Client: A tryptophan beside a phenylalanine in a loop marks this site on the DUF4237 domain-containing protein from Nakamurella antarctica. The binder is a 74-residue minibinder.

Target sequence: MFMFRKTKTSSSQFDRLGEDTGRFFYPKGEQLRMRSLPPDAASRPYRTYESTDAPLPEGYSLAQSVIAPWFAQPGGGTQFMVIGPEGYEAQILDLIDAGYLRHV

Starting binder: SIKFKKNFKTKEEKIAFLIELSKRLNELLESLPESEKRKRRIVDDILDLIEGMGNDKNPKELEKEIERKLKELN

Predicted structure:
Amino acid sequence: MFMFRKTKTSSSQFDRLGEDTGRFFYPKGEQLRMRSLPPDAASRPYRTYESTDAPLPEGYSLAQSVIAPWFAQPGGGTQFMVIGPEGYEAQILDLIDAGYLRHV
Amino acid sequence: SIKFKKNFKTKEEKIAFLIELSKRLNELLESLPESEKRKRRIVDDILDLIEGMGNDKNPKELEKEIERKLKELN
């Protein structure tokens, strides 16, 4: 797992099976079995996002990791996690509110 | 009400429990009116903890958090 800041390159796209109140999102189109999610995730609302030129809000960062095998799935995909200031339960919604991400 | 099981003999038993818990919480979320903001938030939080569990270095802390939030839900 390593931390990174947004680059000035073109927008990247992401997705998620779940509400914007979660912390985890994935490269858009990453195969479901690579995400090691429980089976009911397939029925959750599908959200798609795009990064912008806006900076991350102060105190926030993104962690990137390779997904371990779990829930009888092979994993191996990429997972991004929103990290906020110490003691705060950060959400994807925080990045949307700050303009770093937007729905697409 | 949804109850947390604590006594897992195997990793497979824990995985099966978490799969069923995730399913029931998602069903609960679908049934809750949008006006039930507190309960919906608690359910979302638990689903998020489950999503992160496989990569977490301290899964016992996540399990304690899930149990605590389930108690808040009831």

Consultant: All structures and binding outcomes here are computed predictions, and none comes from an assay. Mutations are always in the binder, and the partners I name for them are on the target.

Client: The first trial changes asparagine 55 to methionine. This loop asparagine hydrogen-bonds to the target's Ser65 and Ala68 backbone.

Consultant: Predicted affinity holds about level, so the starting design remains the incumbent. Methionine lies against Phe24, Ser65 and Gln79, perhaps making up in packing for the lost bonds.

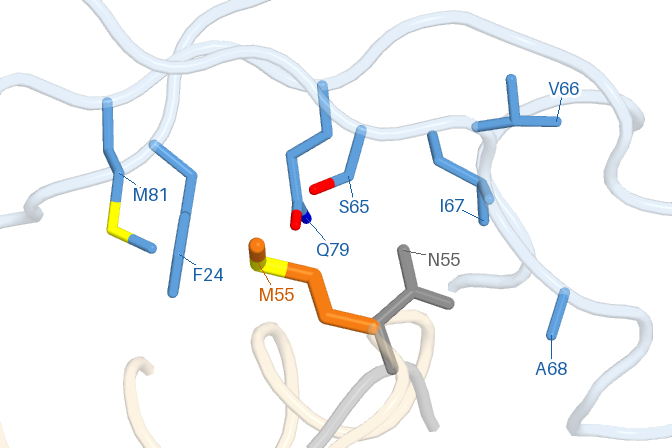
Asparagine 55 to methionine, with the old side chain gray, the new one orange, and target residues including Phe24, Ser65 and Gln79 blue. Here and below, any dashes link polar atoms that lie close in one sampled model; only those that persist from model to model count as bonds in the text.

Client: What about asparagine 55 to aspartate, starting from those same bonds?

Consultant: That is a predicted loss. Aspartate merely rests against Ala68. Methionine gives up the bonds without penalty, so the likely trouble is a charge with little compensating packing.

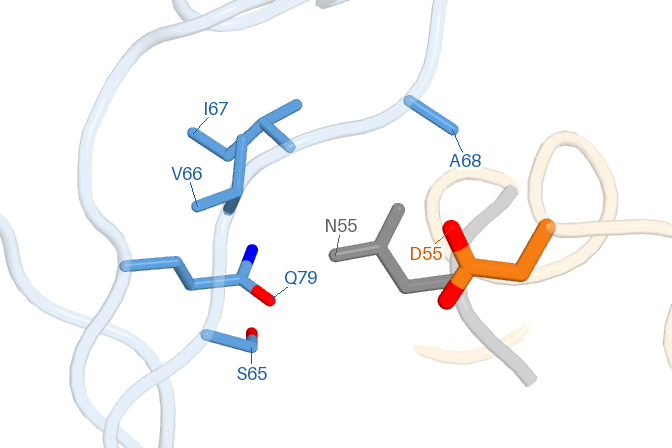
Asparagine 55 to aspartate, near the target's Ser65 and Ala68.

Client: And isoleucine 15 to tyrosine with leucine 47 to tyrosine? Ile15, in helix 1, contacts the target's Trp70 and Phe71; Leu47, in helix 2, grazes its Arg44.

Consultant: Predicted affinity falls. The tyrosines meet the same partners, but binder Ser22 loses its hydrogen bonds to the target's Asp40 and Arg44. Added bulk may shift the binder, though neither mutation is isolated.

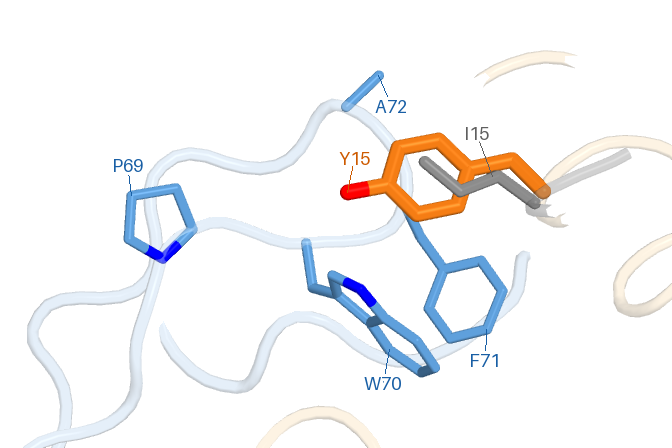
Isoleucine 15 to tyrosine, by the target's Trp70 and Phe71.

Client: Take asparagine 26 to glutamine with glutamate 51 to lysine. Asn26, in helix 1, hydrogen-bonds to target Ser43. Glu51, in helix 2, forms a salt bridge with target Arg16, bonds to Tyr26 and touches Phe24 and Leu37.

Consultant: The predicted effect is negative. Glutamine bonds to the Ala41 backbone instead, and lysine to Gln79 and the Arg35 backbone. Reversing the charge that paired with Arg16 is a plausible cause, but either mutation could contribute.

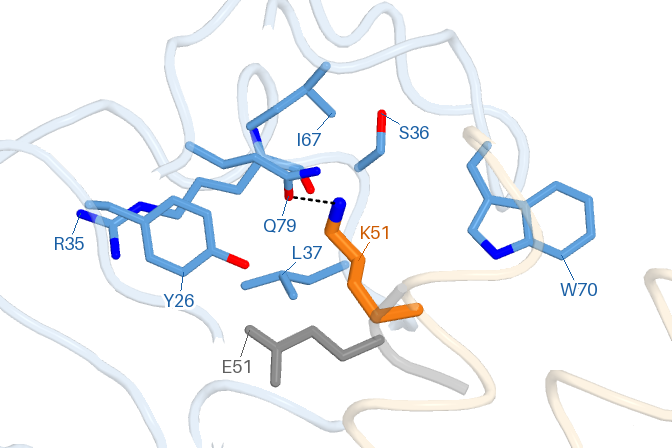
Glutamate 51 to lysine, among the target's Tyr26, Arg35, Leu37 and Gln79.

Client: How does leucine 18 to arginine fare? This helix 1 leucine leans on target Phe71.

Consultant: It brings a predicted loss. Arginine reaches Trp70 and Phe71, while the binder's Lys11 and Ile15 lose touch with Trp70. That aromatic patch probably prefers a compact, nonpolar neighbor here.

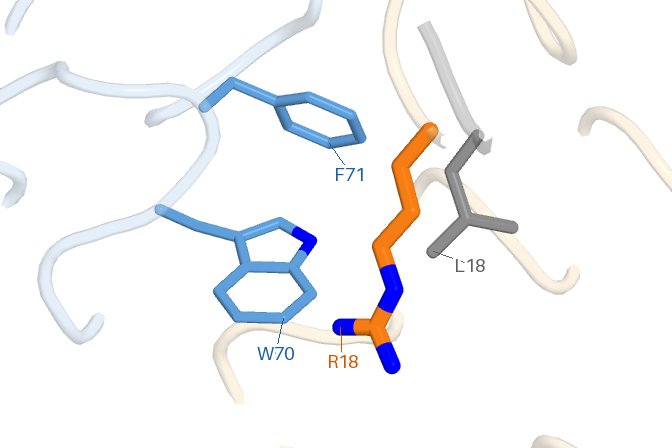
Leucine 18 to arginine, beside the target's Trp70 and Phe71.

Client: Next is lysine 11 to alanine with leucine 47 to proline. Lys11, in helix 1, lies against target Trp70, and Leu47 brushes target Arg44.

Consultant: Predicted affinity falls sharply. Alanine has no stable partner, proline meets Arg44, and binder Asp48 and Glu51 lose their salt bridges to Arg23 and Arg16. Proline may distort helix 2, though its share is unresolved.

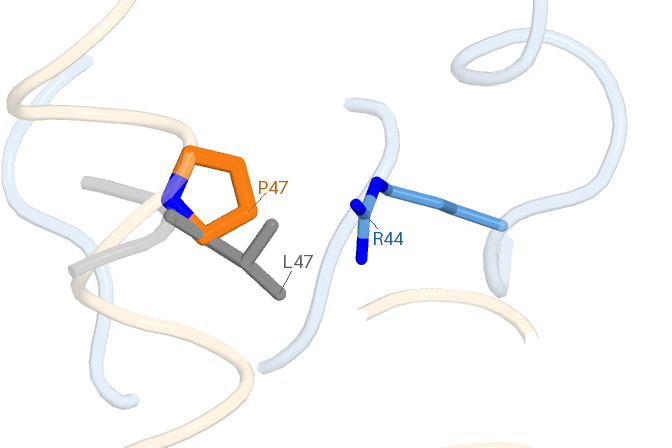
Leucine 47 to proline, next to the target's Arg44.

Client: From those same contacts, what of lysine 11 to tyrosine with leucine 47 to phenylalanine?

Consultant: The predicted loss is large. The rings settle against Trp70 and Arg44 respectively, but binder Glu51 parts from Arg16 and Phe24. One or both rings may push the interface out of register.

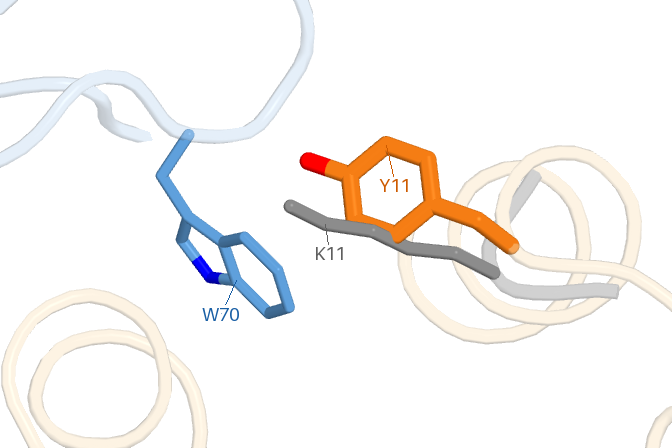
Lysine 11 to tyrosine, with the target's Trp70.

Client: And aspartate 44 to glutamate? This helix 2 aspartate hydrogen-bonds to target Thr21.

Consultant: Predicted affinity rises, making this the incumbent. Glutamate keeps the same bond, so the contacts don't explain the gain; its extra length might ease the geometry.

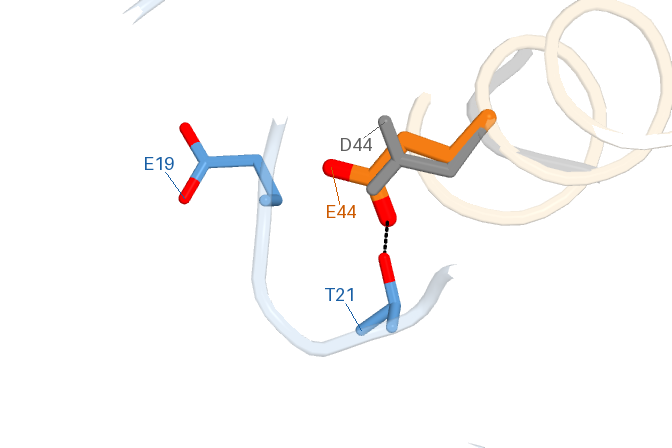
Aspartate 44 to glutamate, near the target's Glu19 and Thr21.

Client: What about aspartate 56 to serine, at a loop position without a lasting target contact?

Consultant: The predicted effect is neutral, and the incumbent stays. Serine finds no partner either, which probably explains it.

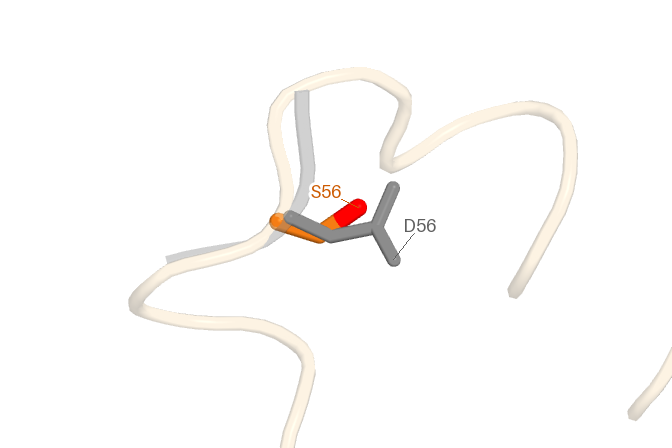
Aspartate 56 to serine, with no target residue close enough to draw.

Client: Consider serine 22 to alanine, in helix 1. The serine touches the target's Pro38 and bonds to its Asp40 and Arg44.

Consultant: Predicted affinity falls. Alanine still meets Pro38 but makes neither hydrogen bond, suggesting that the hydroxyl matters.

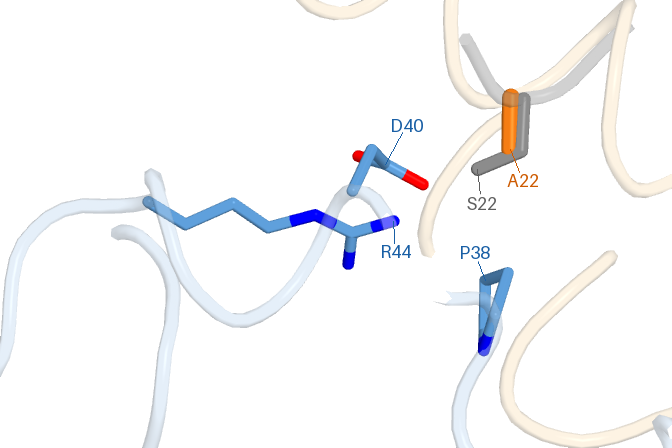
Serine 22 to alanine, facing the target's Pro38, Asp40 and Arg44.

Client: And glycine 54 to isoleucine? This loop glycine only skims the target's Ala68 and Trp70.

Consultant: The result is a predicted loss. Isoleucine contacts Ser36, Ile67, Ala68 and Trp70, but binder Met53 comes off Trp70. A side chain this large may crowd the site.

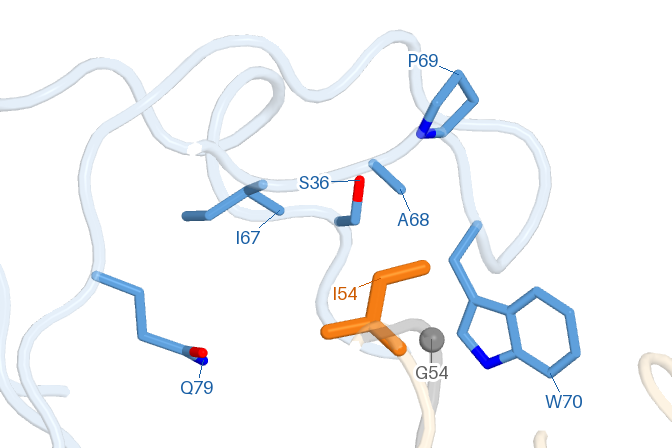
Glycine 54 to isoleucine, amid the target's Ser36, Ile67, Ala68 and Trp70.

Client: What happens with glutamate 44 to arginine, given the glutamate's bond to target Thr21?

Consultant: Predicted affinity is about unchanged, so glutamate stays. Arginine keeps that bond and adds a salt bridge to Glu19. Reach may count for more than charge here.

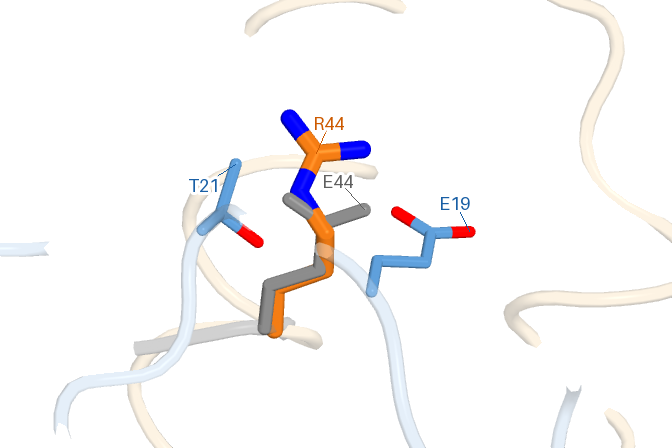
Glutamate 44 to arginine, by the target's Glu19 and Thr21.

Client: Now asparagine 55 to threonine with aspartate 56 to serine. In the incumbent, Asn55 bonds to the target's Ser65 and its Val66 and Ala68 backbones, and touches Ile67. Asp56 has no steady partner.

Consultant: This is a predicted gain, and both mutations join the incumbent. Threonine nestles against Ser65, Ile67 and Gln79 and hydrogen-bonds to Gln79. Serine remains unengaged and is neutral alone, so threonine's blend of packing and bonding is the likely source.

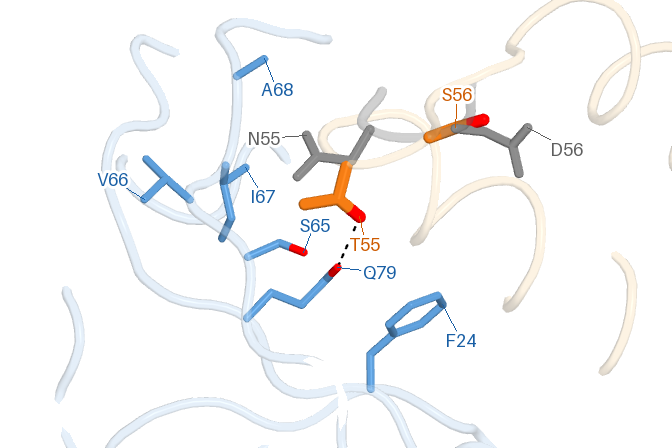
Asparagine 55 to threonine and aspartate 56 to serine, with the target's Ser65, Ile67 and Gln79.

Client: How about isoleucine 15 to valine with glycine 54 to valine? Ile15 contacts the target's Trp70 and Phe71, and Gly54 now bonds backbone to backbone with its Ala68.

Consultant: Predicted affinity barely moves, and the incumbent stands. Both valines preserve those contacts, and Val54 adds Ser36, Ile67, Trp70 and Phe71. Binder Ile50 loses Pro38 and Met53 loses Phe71, so the changes may cancel.

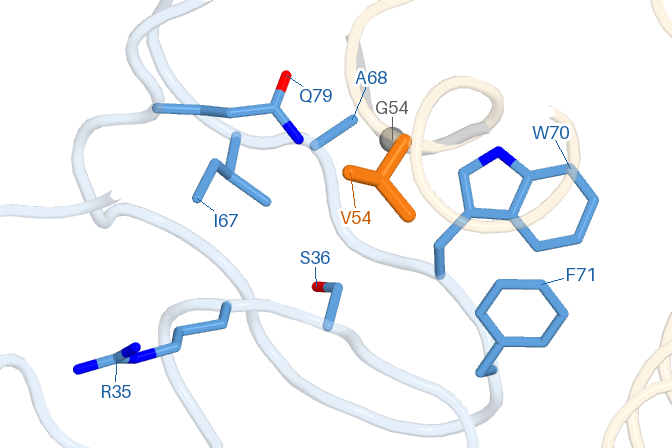
Glycine 54 to valine, among the target's Ser36, Ile67, Ala68 and Trp70.

Client: And glutamate 51 to valine? The glutamate engages the target's Arg16, Tyr26, Phe24 and Leu37.

Consultant: The predicted effect is strongly negative. Valine retains only Leu37, and binder Asp48 switches its salt bridge from Arg23 to Arg16. This spot appears to need glutamate's reach and negative charge.

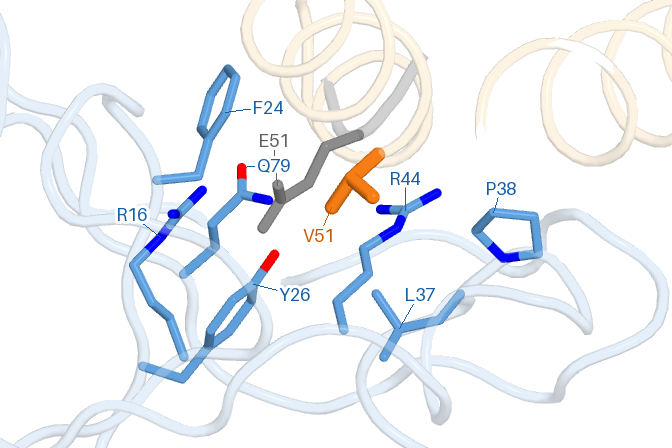
Glutamate 51 to valine, near the target's Arg16, Phe24, Tyr26 and Leu37.

Client: What of leucine 49 to methionine? This helix 2 leucine just brushes target Arg23.

Consultant: There is no clear predicted gain or loss, so leucine stays. Methionine makes no lasting contact, suggesting a peripheral position.

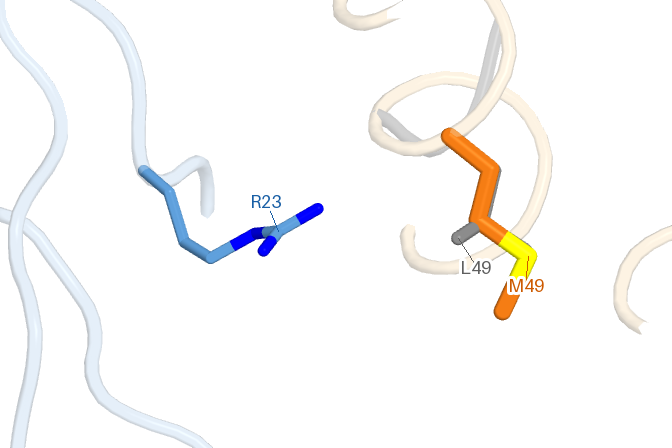
Leucine 49 to methionine, with the target's Arg23.

Client: Take isoleucine 50 to threonine with glycine 54 to aspartate. Ile50, in helix 2, sits against the target's Pro38 and Phe71; Gly54 has its backbone bond to target Ala68.

Consultant: Predicted affinity falls steeply. Threonine only grazes Trp70 and Phe71, while aspartate skims Ile67 and Ala68 without the backbone bond. Lost nonpolar packing and an unpaired charge could each be responsible.

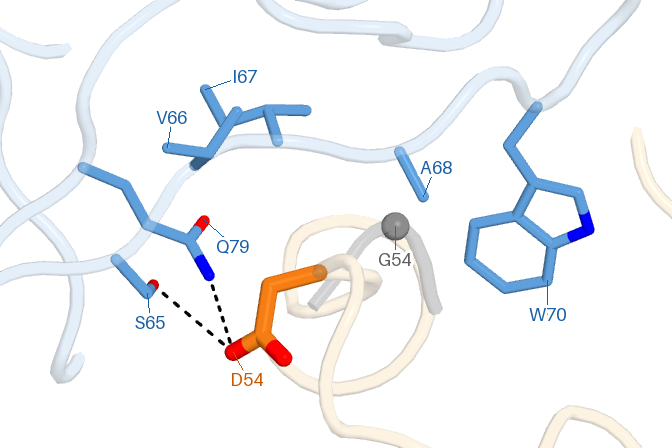
Glycine 54 to aspartate, beside the target's Ile67, Ala68 and Trp70.

Client: Which design comes out best overall?

Consultant: The incumbent carrying aspartate 44 to glutamate, asparagine 55 to threonine and aspartate 56 to serine. Its predicted gain over the start is large, and its interface is modelled with confidence.

Final binder: SIKFKKNFKTKEEKIAFLIELSKRLNELLESLPESEKRKRRIVEDILDLIEGMGTSKNPKELEKEIERKLKELN

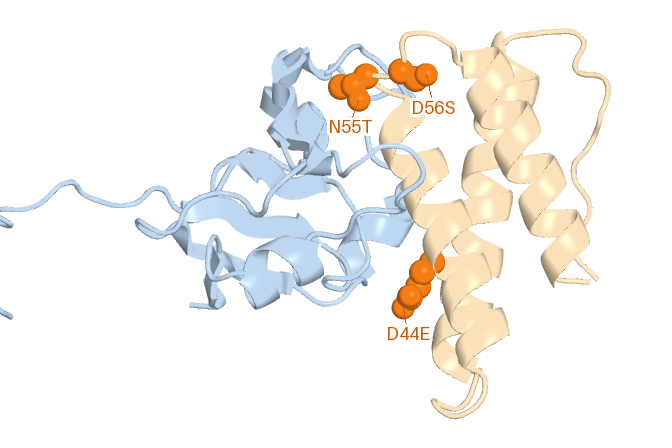
The final complex, with the target pale blue, the binder pale orange, and side chains that differ from the start as orange spheres.

Client: So what does this target want from a binder?

Consultant: The predictions favor nonpolar cover for the target's Trp70 and Phe71, supplied by binder Ile15, Leu18, Ile19, Ile50 and Met53. They also favor acidic partners for the target's Arg16 and Arg23, namely binder Glu51 and Asp48, though only Glu51 is probed by mutation. Around that core, they prefer a hydroxyl at binder position 22, a long polar side chain at 44 reaching target Thr21, and threonine at 55 against target Gln79.

They disfavor replacing Glu51, or placing arginine at 18, isoleucine at 54 or aspartate at 55. Rings or proline at 47, threonine at 50 and aspartate at 54 are also suspect, though seen only in paired mutations. Extra contacts alone do not ensure a predicted gain, especially when they displace existing ones.